User: I'd like to understand the surface that this nanobody covers on its target, a DUF370 domain-containing protein from Bacillota, and which mutations suit it.
Target sequence: MYIHLGHVTLTALKNIVGIFDMDTATVQKATRNFLRQGEINHEIINVSNELPKTFVVCERKGVKKTYISPVAVGTLEKRLNRKL
Starting nanobody sequence: QVQLVESGGGLVQAGGSLRLSCTASGRTSDLSADAWFRQAPGKEREFLATVYYSSGLTYYMDSVKGRFTISRDKGKNTVYLQMDSLKPEDTAVYYCTADDKYLPDYDYWGQGTQVTVSS

The two are predicted to dock like this:
Amino acid sequence: MYIHLGHVTLTALKNIVGIFDMDTATVQKATRNFLRQGEINHEIINVSNELPKTFVVCERKGVKKTYISPVAVGTLEKRLNRKL
Amino acid sequence: QVQLVESGGGLVQAGGSLRLSCTASGRTSDLSADAWFRQAPGKEREFLATVYYSSGLTYYMDSVKGRFTISRDKGKNTVYLQMDSLKPEDTAVYYCTADDKYLPDYDYWGQGTQVTVSS
């Protein structure tokens, strides 16, 4: 079961750890540090050339990926609820 | 509704600088981010940079990182794009945009301002 993150990017629902709004979630310093560390570790994947609205934290077998998505968090949550 | 008006475009020689401005009016309390896009002739519109209202976080595409700086004057409802080390390939119409926190997938757009970089 897969969910669309924008453009041609898909991810498996079972790998999603969390879905976060770029504006409100990054108010917290811990969140900004998480994204900075992800950039250093080459874990960040930008899914399109559009305005980033959401970041989606994924993990599979110890491998972390964070997708920077132009899809609003509310839209992604609706997509998740329909598949669950 | 929110209206966005860009200014500051013009002609500049390669290696030069320009500062673009975008002033927002209307229901600006509903906005969550300001952003800049550009569109060169014959190309698709591309996202360049954003600044988020709540966190102040900025995000840049690699093509402009280190050369362009986005900033926001909260008191004036104005966002800026400082463009340094301009190249002829930066020639485009530059658009200011804003994201509405309550209307997913809806972005406000300005009319655009022309930037021309001569070699």
């Amino acid at each position: 079961m897969y969910i669309h993150l924008g453009h041609v990017t898909l991810t498996a629902l079972k790998n999603i750890v969390g879905i976060f709004d770029m504006d409100t979630a990054t108010v917290q310093k811990a969140t900004r540090n998480f994204l900075r560390q992800g950039e250093i570790n080459h874990e960040i994947i930008n899914v399109s050339n559009e305005l980033p609205k959401t970041f989606v934290v994924c993990e599979r077998k110890g491998v972390k990926k964070t997708y920077i998505s132009p899809v609003a968090v509310g839209t992604l949550e609706k997509r998740l609820n329909r598949k669950l | 509704q929110v209206q966005l008006v860009e200014s500051g475009g013009g002609l500049v020689q390669a290696g030069g600088s320009l500062r673009l401005s975008c002033t927002a009016s209307g229901r600006t309390s509903d906005l969550s981010a300001d952003a800049w896009f550009r569109q060169a002739p014959g190309k698709e519109r591309e996202f360049l940079a954003t600044v988020y209202y709540s966190s102040g976080l900025t995000y840049y595409m690699d093509s402009v990182k280190g050369r362009f700086t986005i900033s926001r004057d909260k008191g004036k409802n104005t966002v800026y794009l400082q463009m340094d080390s301009l190249k002829p390939e930066d020639t485009a119409v530059y658009y200011c945009t804003a994201d509405d926190k309550y209307l997913p997938d809806y972005d406000y757009w300005g009319q655009g301002t022309q930037v021309t970089v001569s070699s």
What does the binder meet there?

Model: It meets a mixed patch. Asp21, Asp23, Glu39 and Glu50 supply negative charge, Arg32 and Lys53 positive charge. Met22, Val27, Leu35, Leu51, Pro52 and Ile68 offer greasy contacts, with polar Thr26, Asn46 and Asn49 among them. In the starting design, CDR2 lies along Met22 to Val27, framework residues Phe37 and Phe47 pack around Glu50 and Leu51, and CDR3 places acids near Lys53. Binder numbering is sequential along the chain, not an antibody scheme. The structures and binding effects here are all computed; plausible as they are, none has been measured.

User: Start with CDR2. True or false: S55D would boost the binder's predicted affinity for the target.

Model: False; predicted affinity drops sharply, so the starting design stays the incumbent. Its Ser55 hydrogen-bonds to the target's Thr26 and packs against Thr26 and Val27. With Asp55 the model finds no dependable placement. A likely factor is the new negative charge close to the target's Asp23.

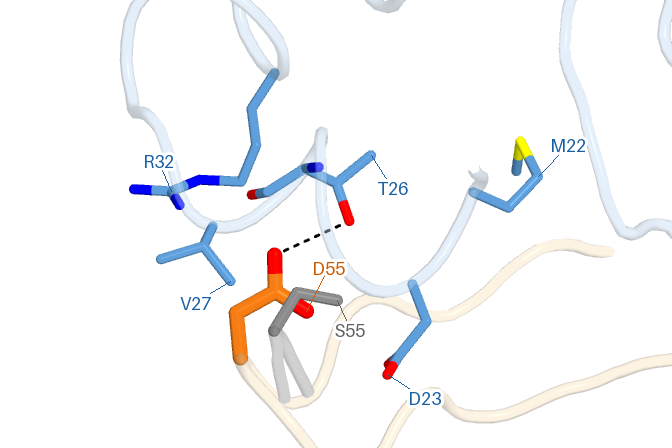
Close-up of S55D, with the old side chain gray, the new one orange and the target's Met22, Asp23, Thr26, Val27 and Arg32 blue. Only one of the repeated predictions is pictured each time, with dashes for its possible hydrogen bonds; only those that persist from model to model count as bonds in the text.

User: Is it true that S55N would leave binding to the target unaffected?

Model: No, binding is predicted to drop, though less severely than with S55D. The incumbent stays. Asn55 still packs on the target's Val27 but loses both the hydrogen bond and the packing at Thr26. Asparagine is polar too, so the extra size may be what costs it the Thr26 contact.

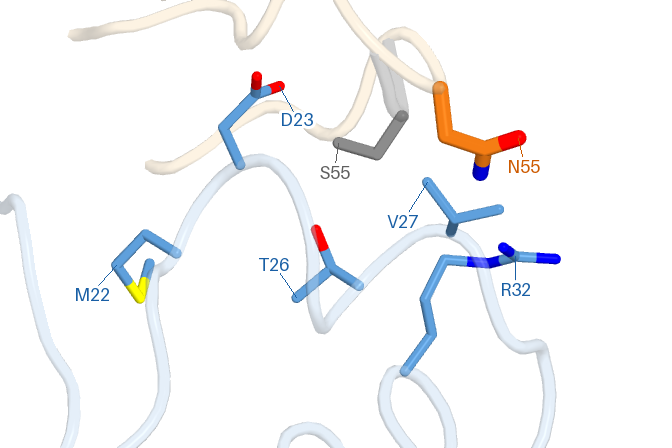
Close-up of S55N beside the target's Met22, Asp23, Thr26, Val27 and Arg32.

User: Is S55I expected to be affinity-enhancing or affinity-reducing?

Model: Expected to be strongly reducing, so the incumbent is unchanged. Ser55's contacts with Thr26 and Val27 give way to a mutant with no trustworthy pose. Isoleucine's side chain cannot form hydrogen bonds, which probably matters beside Thr26.

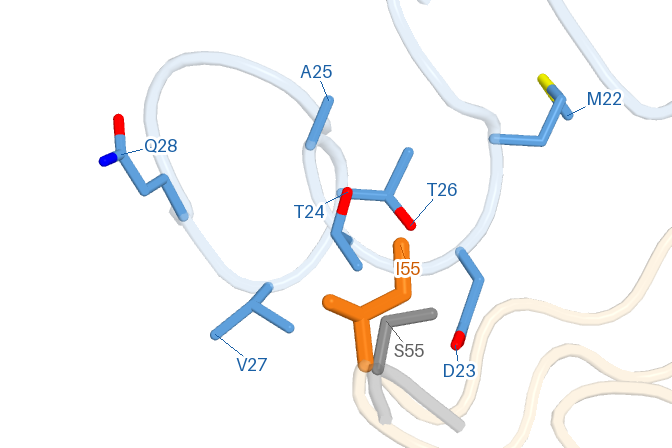
S55I laid onto the earlier design's pose, near the target's Met22, Asp23, Thr24, Ala25, Thr26, Val27 and Gln28.

User: Now CDR1. Suppose S32H were present. Would this binder become a poorer binder of the target?

Model: No, a better one, by prediction, and the S32H mutant becomes the incumbent. Ser32 packs only on the target's Asp23; His32 packs on both Asp23 and Lys53. The larger ring plausibly covers more surface. The gain isn't free of losses, as Phe37 gives up its packing on Glu50 and Leu51 in this model.

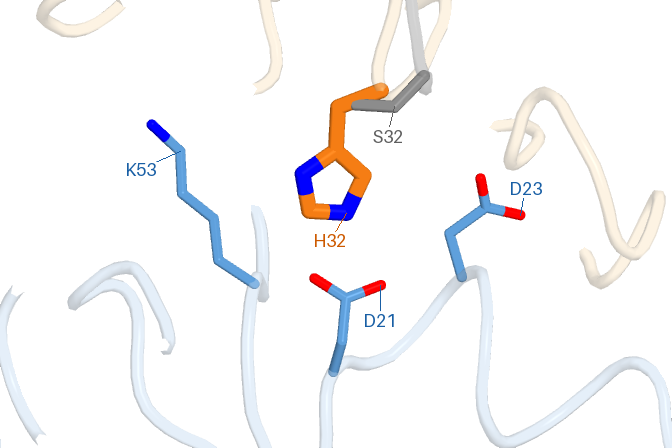
Close-up of S32H beside the target's Asp21, Asp23 and Lys53.

User: With His32 in place, does Y52M improve predicted binding, or is it a liability?

Model: It's a liability, and a large one by prediction; the incumbent stays. Tyr52, in CDR2, packs on the target's Met22, Asp23 and Pro52, and its side chain hydrogen-bonds to the backbone of Pro52. The Met52 mutant has no reliable pose. Methionine is greasy but lacks both the aromatic ring and the hydroxyl, which may explain the loss.

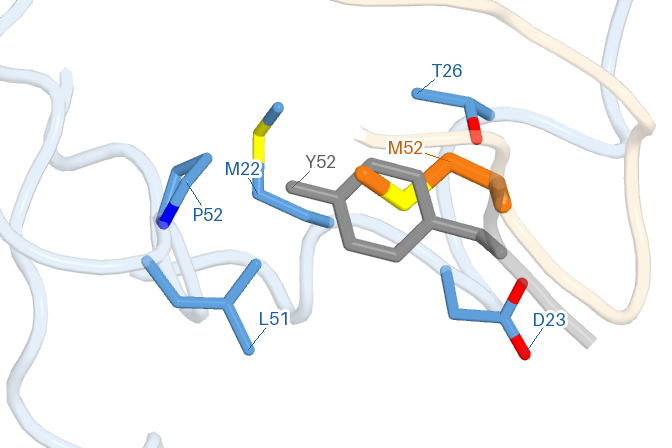
Close-up of Y52M beside the target's Met22, Asp23, Thr26, Leu51 and Pro52.

User: True or false: S54T would boost the binder's predicted affinity for the target.

Model: False; predicted affinity stays about level, and the incumbent is kept. Ser54 in CDR2 hydrogen-bonds to the target's Asp23 through both backbone and side chain, and Thr54 does the same. Both residues carry a hydroxyl, which fits the near-tie. Elsewhere, the binder's Lys65 gains a salt bridge with Glu39, without a clear predicted benefit.

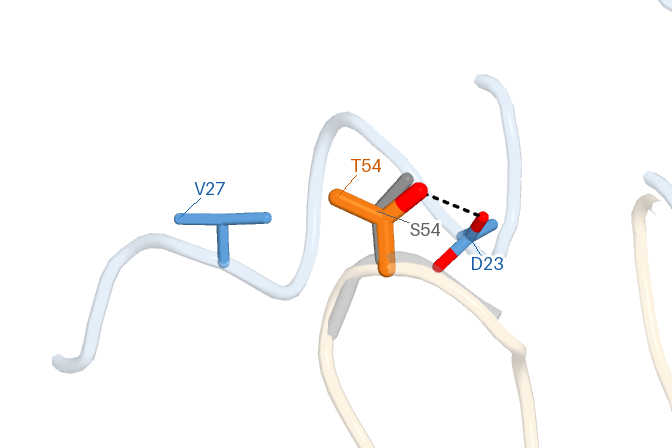
Close-up of S54T beside the target's Asp23 and Val27.

User: Is it true that H32W + Y52F + L57Q would leave binding to the target unaffected?

Model: No, binding is predicted to drop by a wide margin, and the incumbent stays. It stands to lose His32's packing on Asp23 and Lys53, Tyr52's hydrogen bond to the Pro52 backbone, and the packing of Leu57, also in CDR2, on Thr26. The mutant has no dependable pose, so the blame can't be divided among the three mutations.

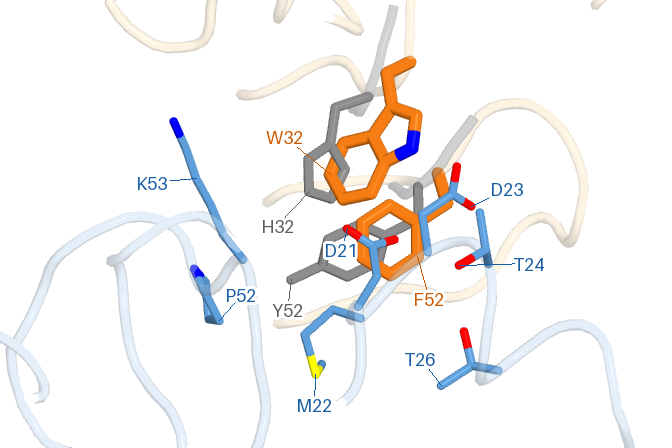
H32W and Y52F laid onto the earlier design's pose, near the target's Asp21, Met22, Asp23, Thr24, Thr26, Pro52 and Lys53.

User: Is S54Y + S55T + Y59E expected to be affinity-enhancing or affinity-reducing?

Model: Expected to be strongly reducing; the incumbent holds. All three positions are in CDR2. Ser54 and Ser55 hydrogen-bond to the target's Asp23, Ser55 also to Thr26, while Tyr59 hydrogen-bonds to Asn46 and packs on Pro52. No convincing pose emerges for the mutant, and nothing isolates the mutation responsible.

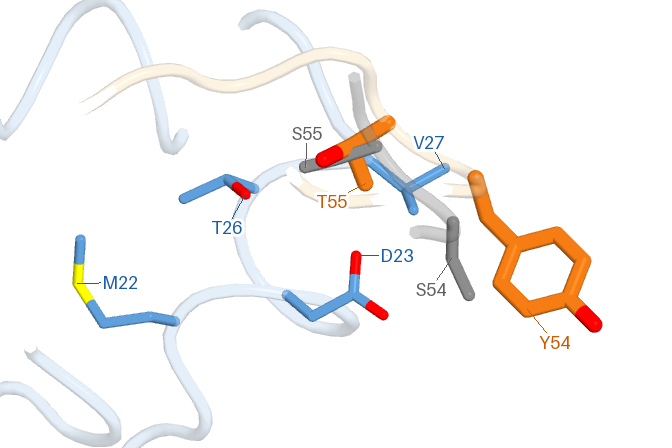
S54Y and S55T laid onto the earlier design's pose, near the target's Met22, Asp23, Thr26 and Val27.

User: Suppose Y59H + D99Q + D105W were present. Would this binder become a poorer binder of the target?

Model: Yes, a much poorer one, by prediction, so the incumbent remains. Tyr59 contacts Asn46 and Pro52, while Asp99 and Asp105, both in CDR3, form salt bridges with the target's Lys53. Glutamine and tryptophan carry no charge to replace those bridges, a plausible part of the loss. The mutant's pose is unreliable, and the three effects can't be separated.

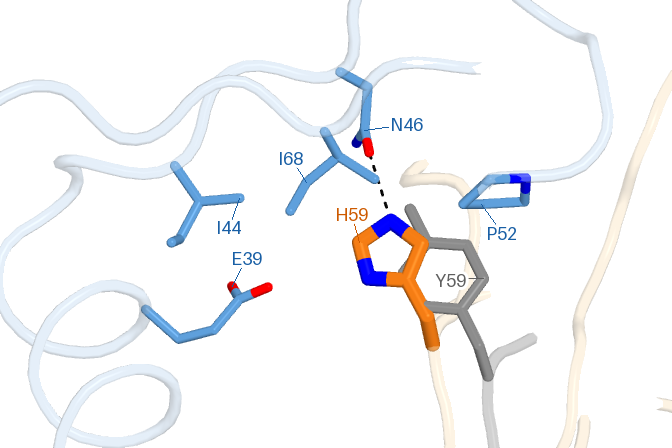
Close-up of Y59H beside the target's Glu39, Ile44, Asn46, Pro52 and Ile68.

User: Does Y106L improve predicted binding, or is it a liability?

Model: It's a liability by prediction, and the incumbent stays. Tyr106 in CDR3 packs on the target's Leu51 and hydrogen-bonds to its backbone; Leu106 makes no steady contact with the target. Leucine has no hydroxyl with which to keep that hydrogen bond. His32 also loses its packing on Lys53, so the damage spreads beyond the mutated position.

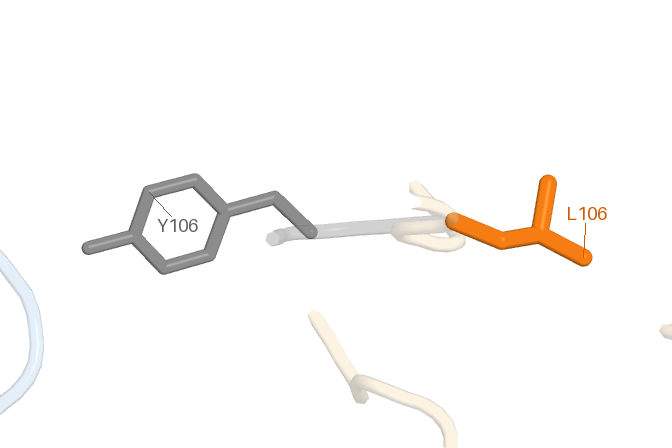
Y106L, with the old binder laid onto the new pose; no target residue is close enough to be drawn.

User: True or false: A33I, in CDR1, would boost the binder's predicted affinity for the target.

Model: False; predicted affinity falls steeply, and the incumbent is unchanged. Ala33 packs on the target's Leu51, whereas the Ile33 mutant has no dependable pose. Since isoleucine is also greasy, its extra bulk is the likelier problem.

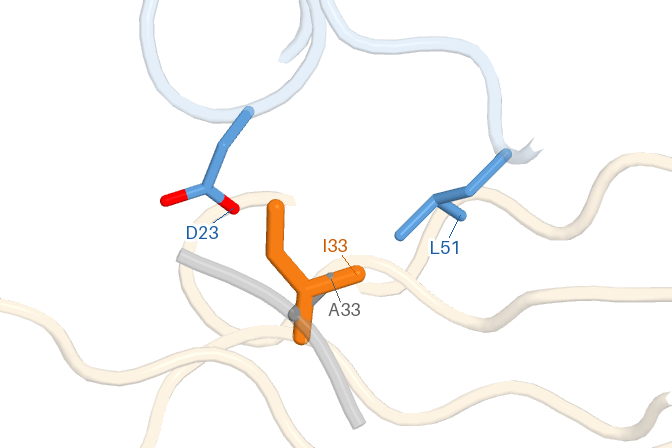
Close-up of A33I beside the target's Asp23 and Leu51.

User: Is it true that H32K + S54R + L57F would leave binding to the target unaffected?

Model: No, binding is predicted to rise, and this triple mutant becomes the incumbent. Lys32 trades His32's packing on Asp23 and Lys53 for a salt bridge with the target's Asp21. Arg54 keeps the backbone hydrogen bond to Asp23 and packs on Thr24 and Val27. Phe57 extends Leu57's contact with Thr26 to Met22, Arg32 and Leu35. Added charge pairing and greasy contact could both help, but the three arrive together, so none earns sole credit.

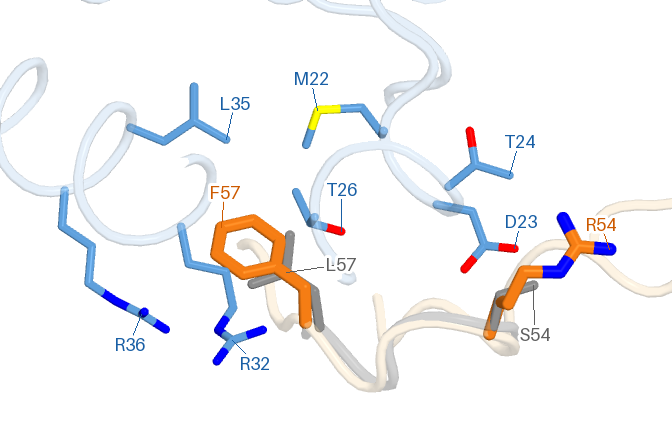
Close-up of S54R and L57F beside the target's Met22, Asp23, Thr24, Thr26, Arg32, Leu35 and Arg36.

User: From that new incumbent, is Y52F + R54M + F57L expected to be affinity-enhancing or affinity-reducing?

Model: Expected to be reducing, so the incumbent stays. Phe52 still packs on the target's Met22 and Asp23 but, lacking a hydroxyl, loses the hydrogen bond to Pro52's backbone. Met54 gives up the packing on Thr24 and Val27, and Leu57 that on Met22 and Leu35. The individual shares remain unknown.

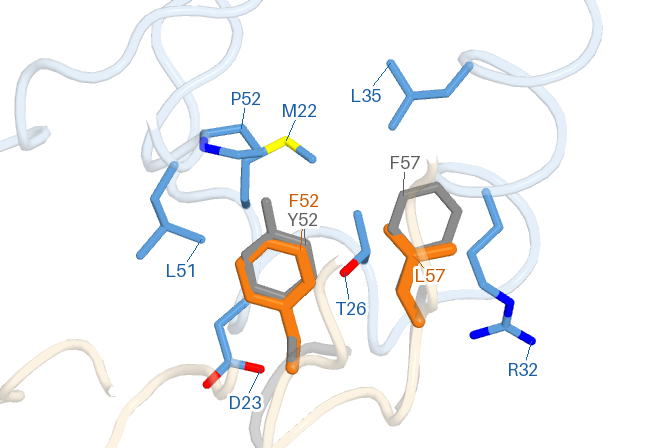
Close-up of Y52F and F57L beside the target's Met22, Asp23, Thr26, Arg32, Leu35, Leu51 and Pro52.

User: Suppose F57I alone were present. Would this binder become a poorer binder of the target?

Model: Yes, a poorer one, by prediction, and the incumbent holds. Phe57 packs on Met22, Thr26, Arg32 and Leu35; Ile57 keeps only Thr26. Here a single mutation isolates the position, and the smaller, non-aromatic side chain seems unable to cover the same patch.

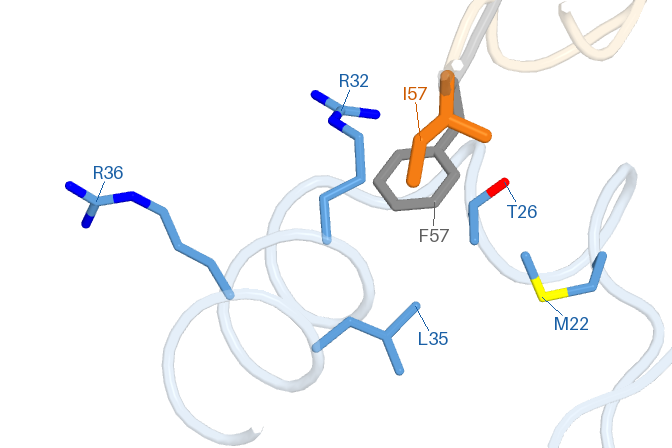
Close-up of F57I beside the target's Met22, Thr26, Arg32, Leu35 and Arg36.

User: The surroundings of Ser55 have changed since the start. Does S55D now improve predicted binding, or is it a liability?

Model: It's still a liability, and a large one by prediction, so the incumbent stays. This time Asp55 has a visible pose: it packs on Val27 and forms a salt bridge with the target's Arg32. But Ser55's hydrogen bonds to Asp23 and Thr26 are gone. The new bridge apparently doesn't repay that loss, and repulsion from Asp23 may add to it.

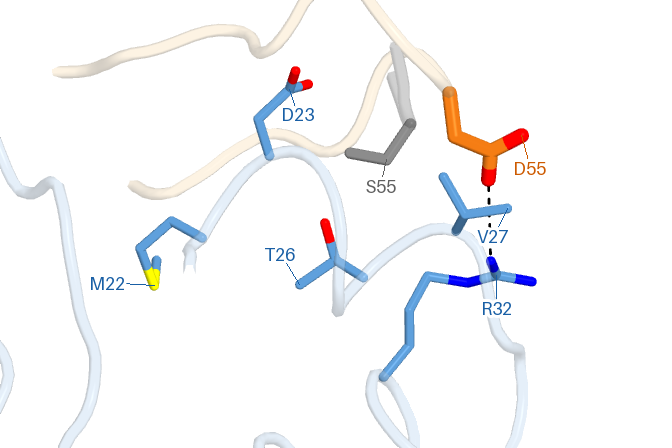
Close-up of S55D in the later design, beside the target's Met22, Asp23, Thr26, Val27 and Arg32.

User: True or false: D34M, in CDR1, would boost the binder's predicted affinity for the target.

Model: True, predicted affinity goes up, and the D34M mutant becomes the incumbent. Neither Asp34 nor Met34 makes a steady contact with the target. Nearby, Lys32 gains packing on Asp23 and Phe37 on Glu50, while Ala33 loses its packing on Leu51. These mixed shifts don't clearly explain the gain.

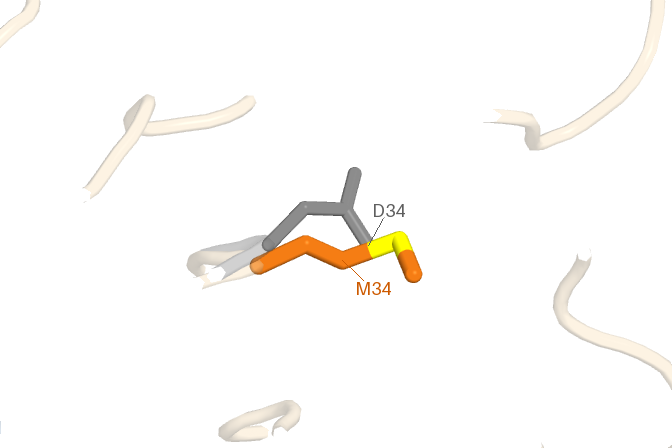
Close-up of D34M; no target residue is close enough to be drawn.

User: Is it true that K32N + Y59H + Y106P would leave binding to the target unaffected?

Model: No, binding is predicted to drop heavily; the incumbent stays. The binder shifts on the target. Lys32's salt bridges with Asp21 and Asp23 vanish, as neutral Asn32 only grazes Val63 and Lys65. His59 loses Tyr59's contacts with Met22, Asn46, Pro52 and Ile68. Pro106 gains backbone hydrogen bonds to the target's Arg60 and Lys61, evidently too little to compensate. The mutations can't be ranked separately.

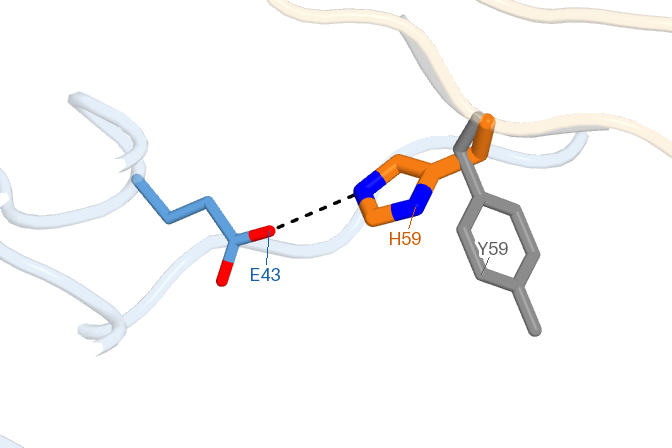
Close-up of Y59H, with the old binder laid onto the new pose, near the target's Glu43.

User: Is K32W + Y52R + S55W expected to be affinity-enhancing or affinity-reducing?

Model: Expected to be strongly reducing, so the incumbent is retained. At stake are Lys32's salt bridges with Asp21 and Asp23, Tyr52's packing and hydrogen bond to Pro52's backbone, and Ser55's contacts with Thr26 and Val27. The mutant has no reliable pose, so the contacts can't say which replacement does most harm.

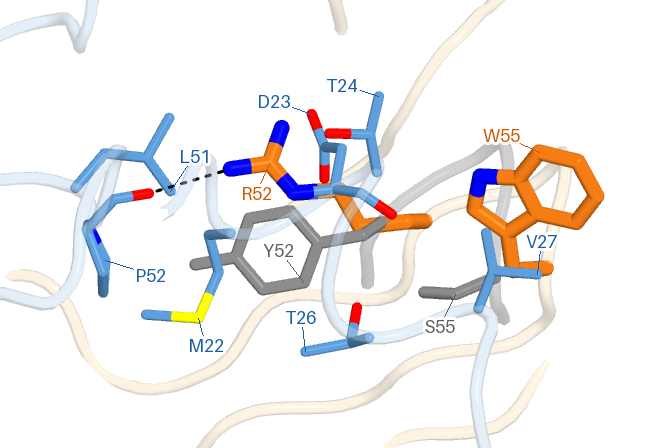
Close-up of Y52R and S55W beside the target's Met22, Asp23, Thr24, Thr26, Val27, Leu51 and Pro52.

User: Which design is the overall best, and what does this target want from a binder?

Model: The best by prediction is the D34M mutant, which also carries Lys32, Arg54 and Phe57. It is predicted to bind far better than the starting design.
Final nanobody sequence: QVQLVESGGGLVQAGGSLRLSCTASGRTSDLKAMAWFRQAPGKEREFLATVYYRSGFTYYMDSVKGRFTISRDKGKNTVYLQMDSLKPEDTAVYYCTADDKYLPDYDYWGQGTQVTVSS

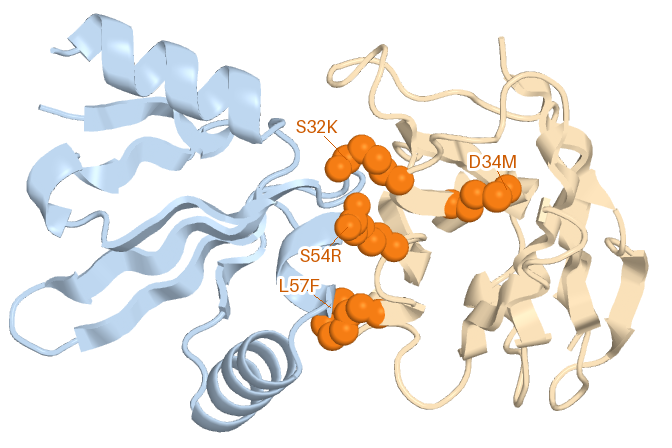
The whole final complex, with the target pale blue, the binder pale orange and the side chains that differ from the start as orange spheres.

The predictions favor a CDR2 that fits closely along Met22 to Val27. Position 55 wants a small serine that can hydrogen-bond near Thr26: aspartate, asparagine and isoleucine all lose there on their own. Position 57 favors phenylalanine's broad greasy contact over isoleucine. Position 52 favors tyrosine over methionine; phenylalanine and arginine appear there only in losing combinations.

Facing Asp21 and Asp23, a positive side chain at position 32 looks suitable. Histidine helps on its own, but lysine's benefit comes bundled with Arg54 and Phe57. At position 54, threonine merely matches serine, and arginine's own share is unknown.

Position 33 favors small alanine over isoleucine. Tyr106 beats leucine in the one direct comparison, made in an earlier incumbent. Keeping Tyr59, and the CDR3 acids that face Lys53, is sensible but less certain, since they change only in combinations. Met34 is worth keeping, though its contacts don't say why. Above all, the predictions advise against adding negative charge at position 55 or bulk at position 33.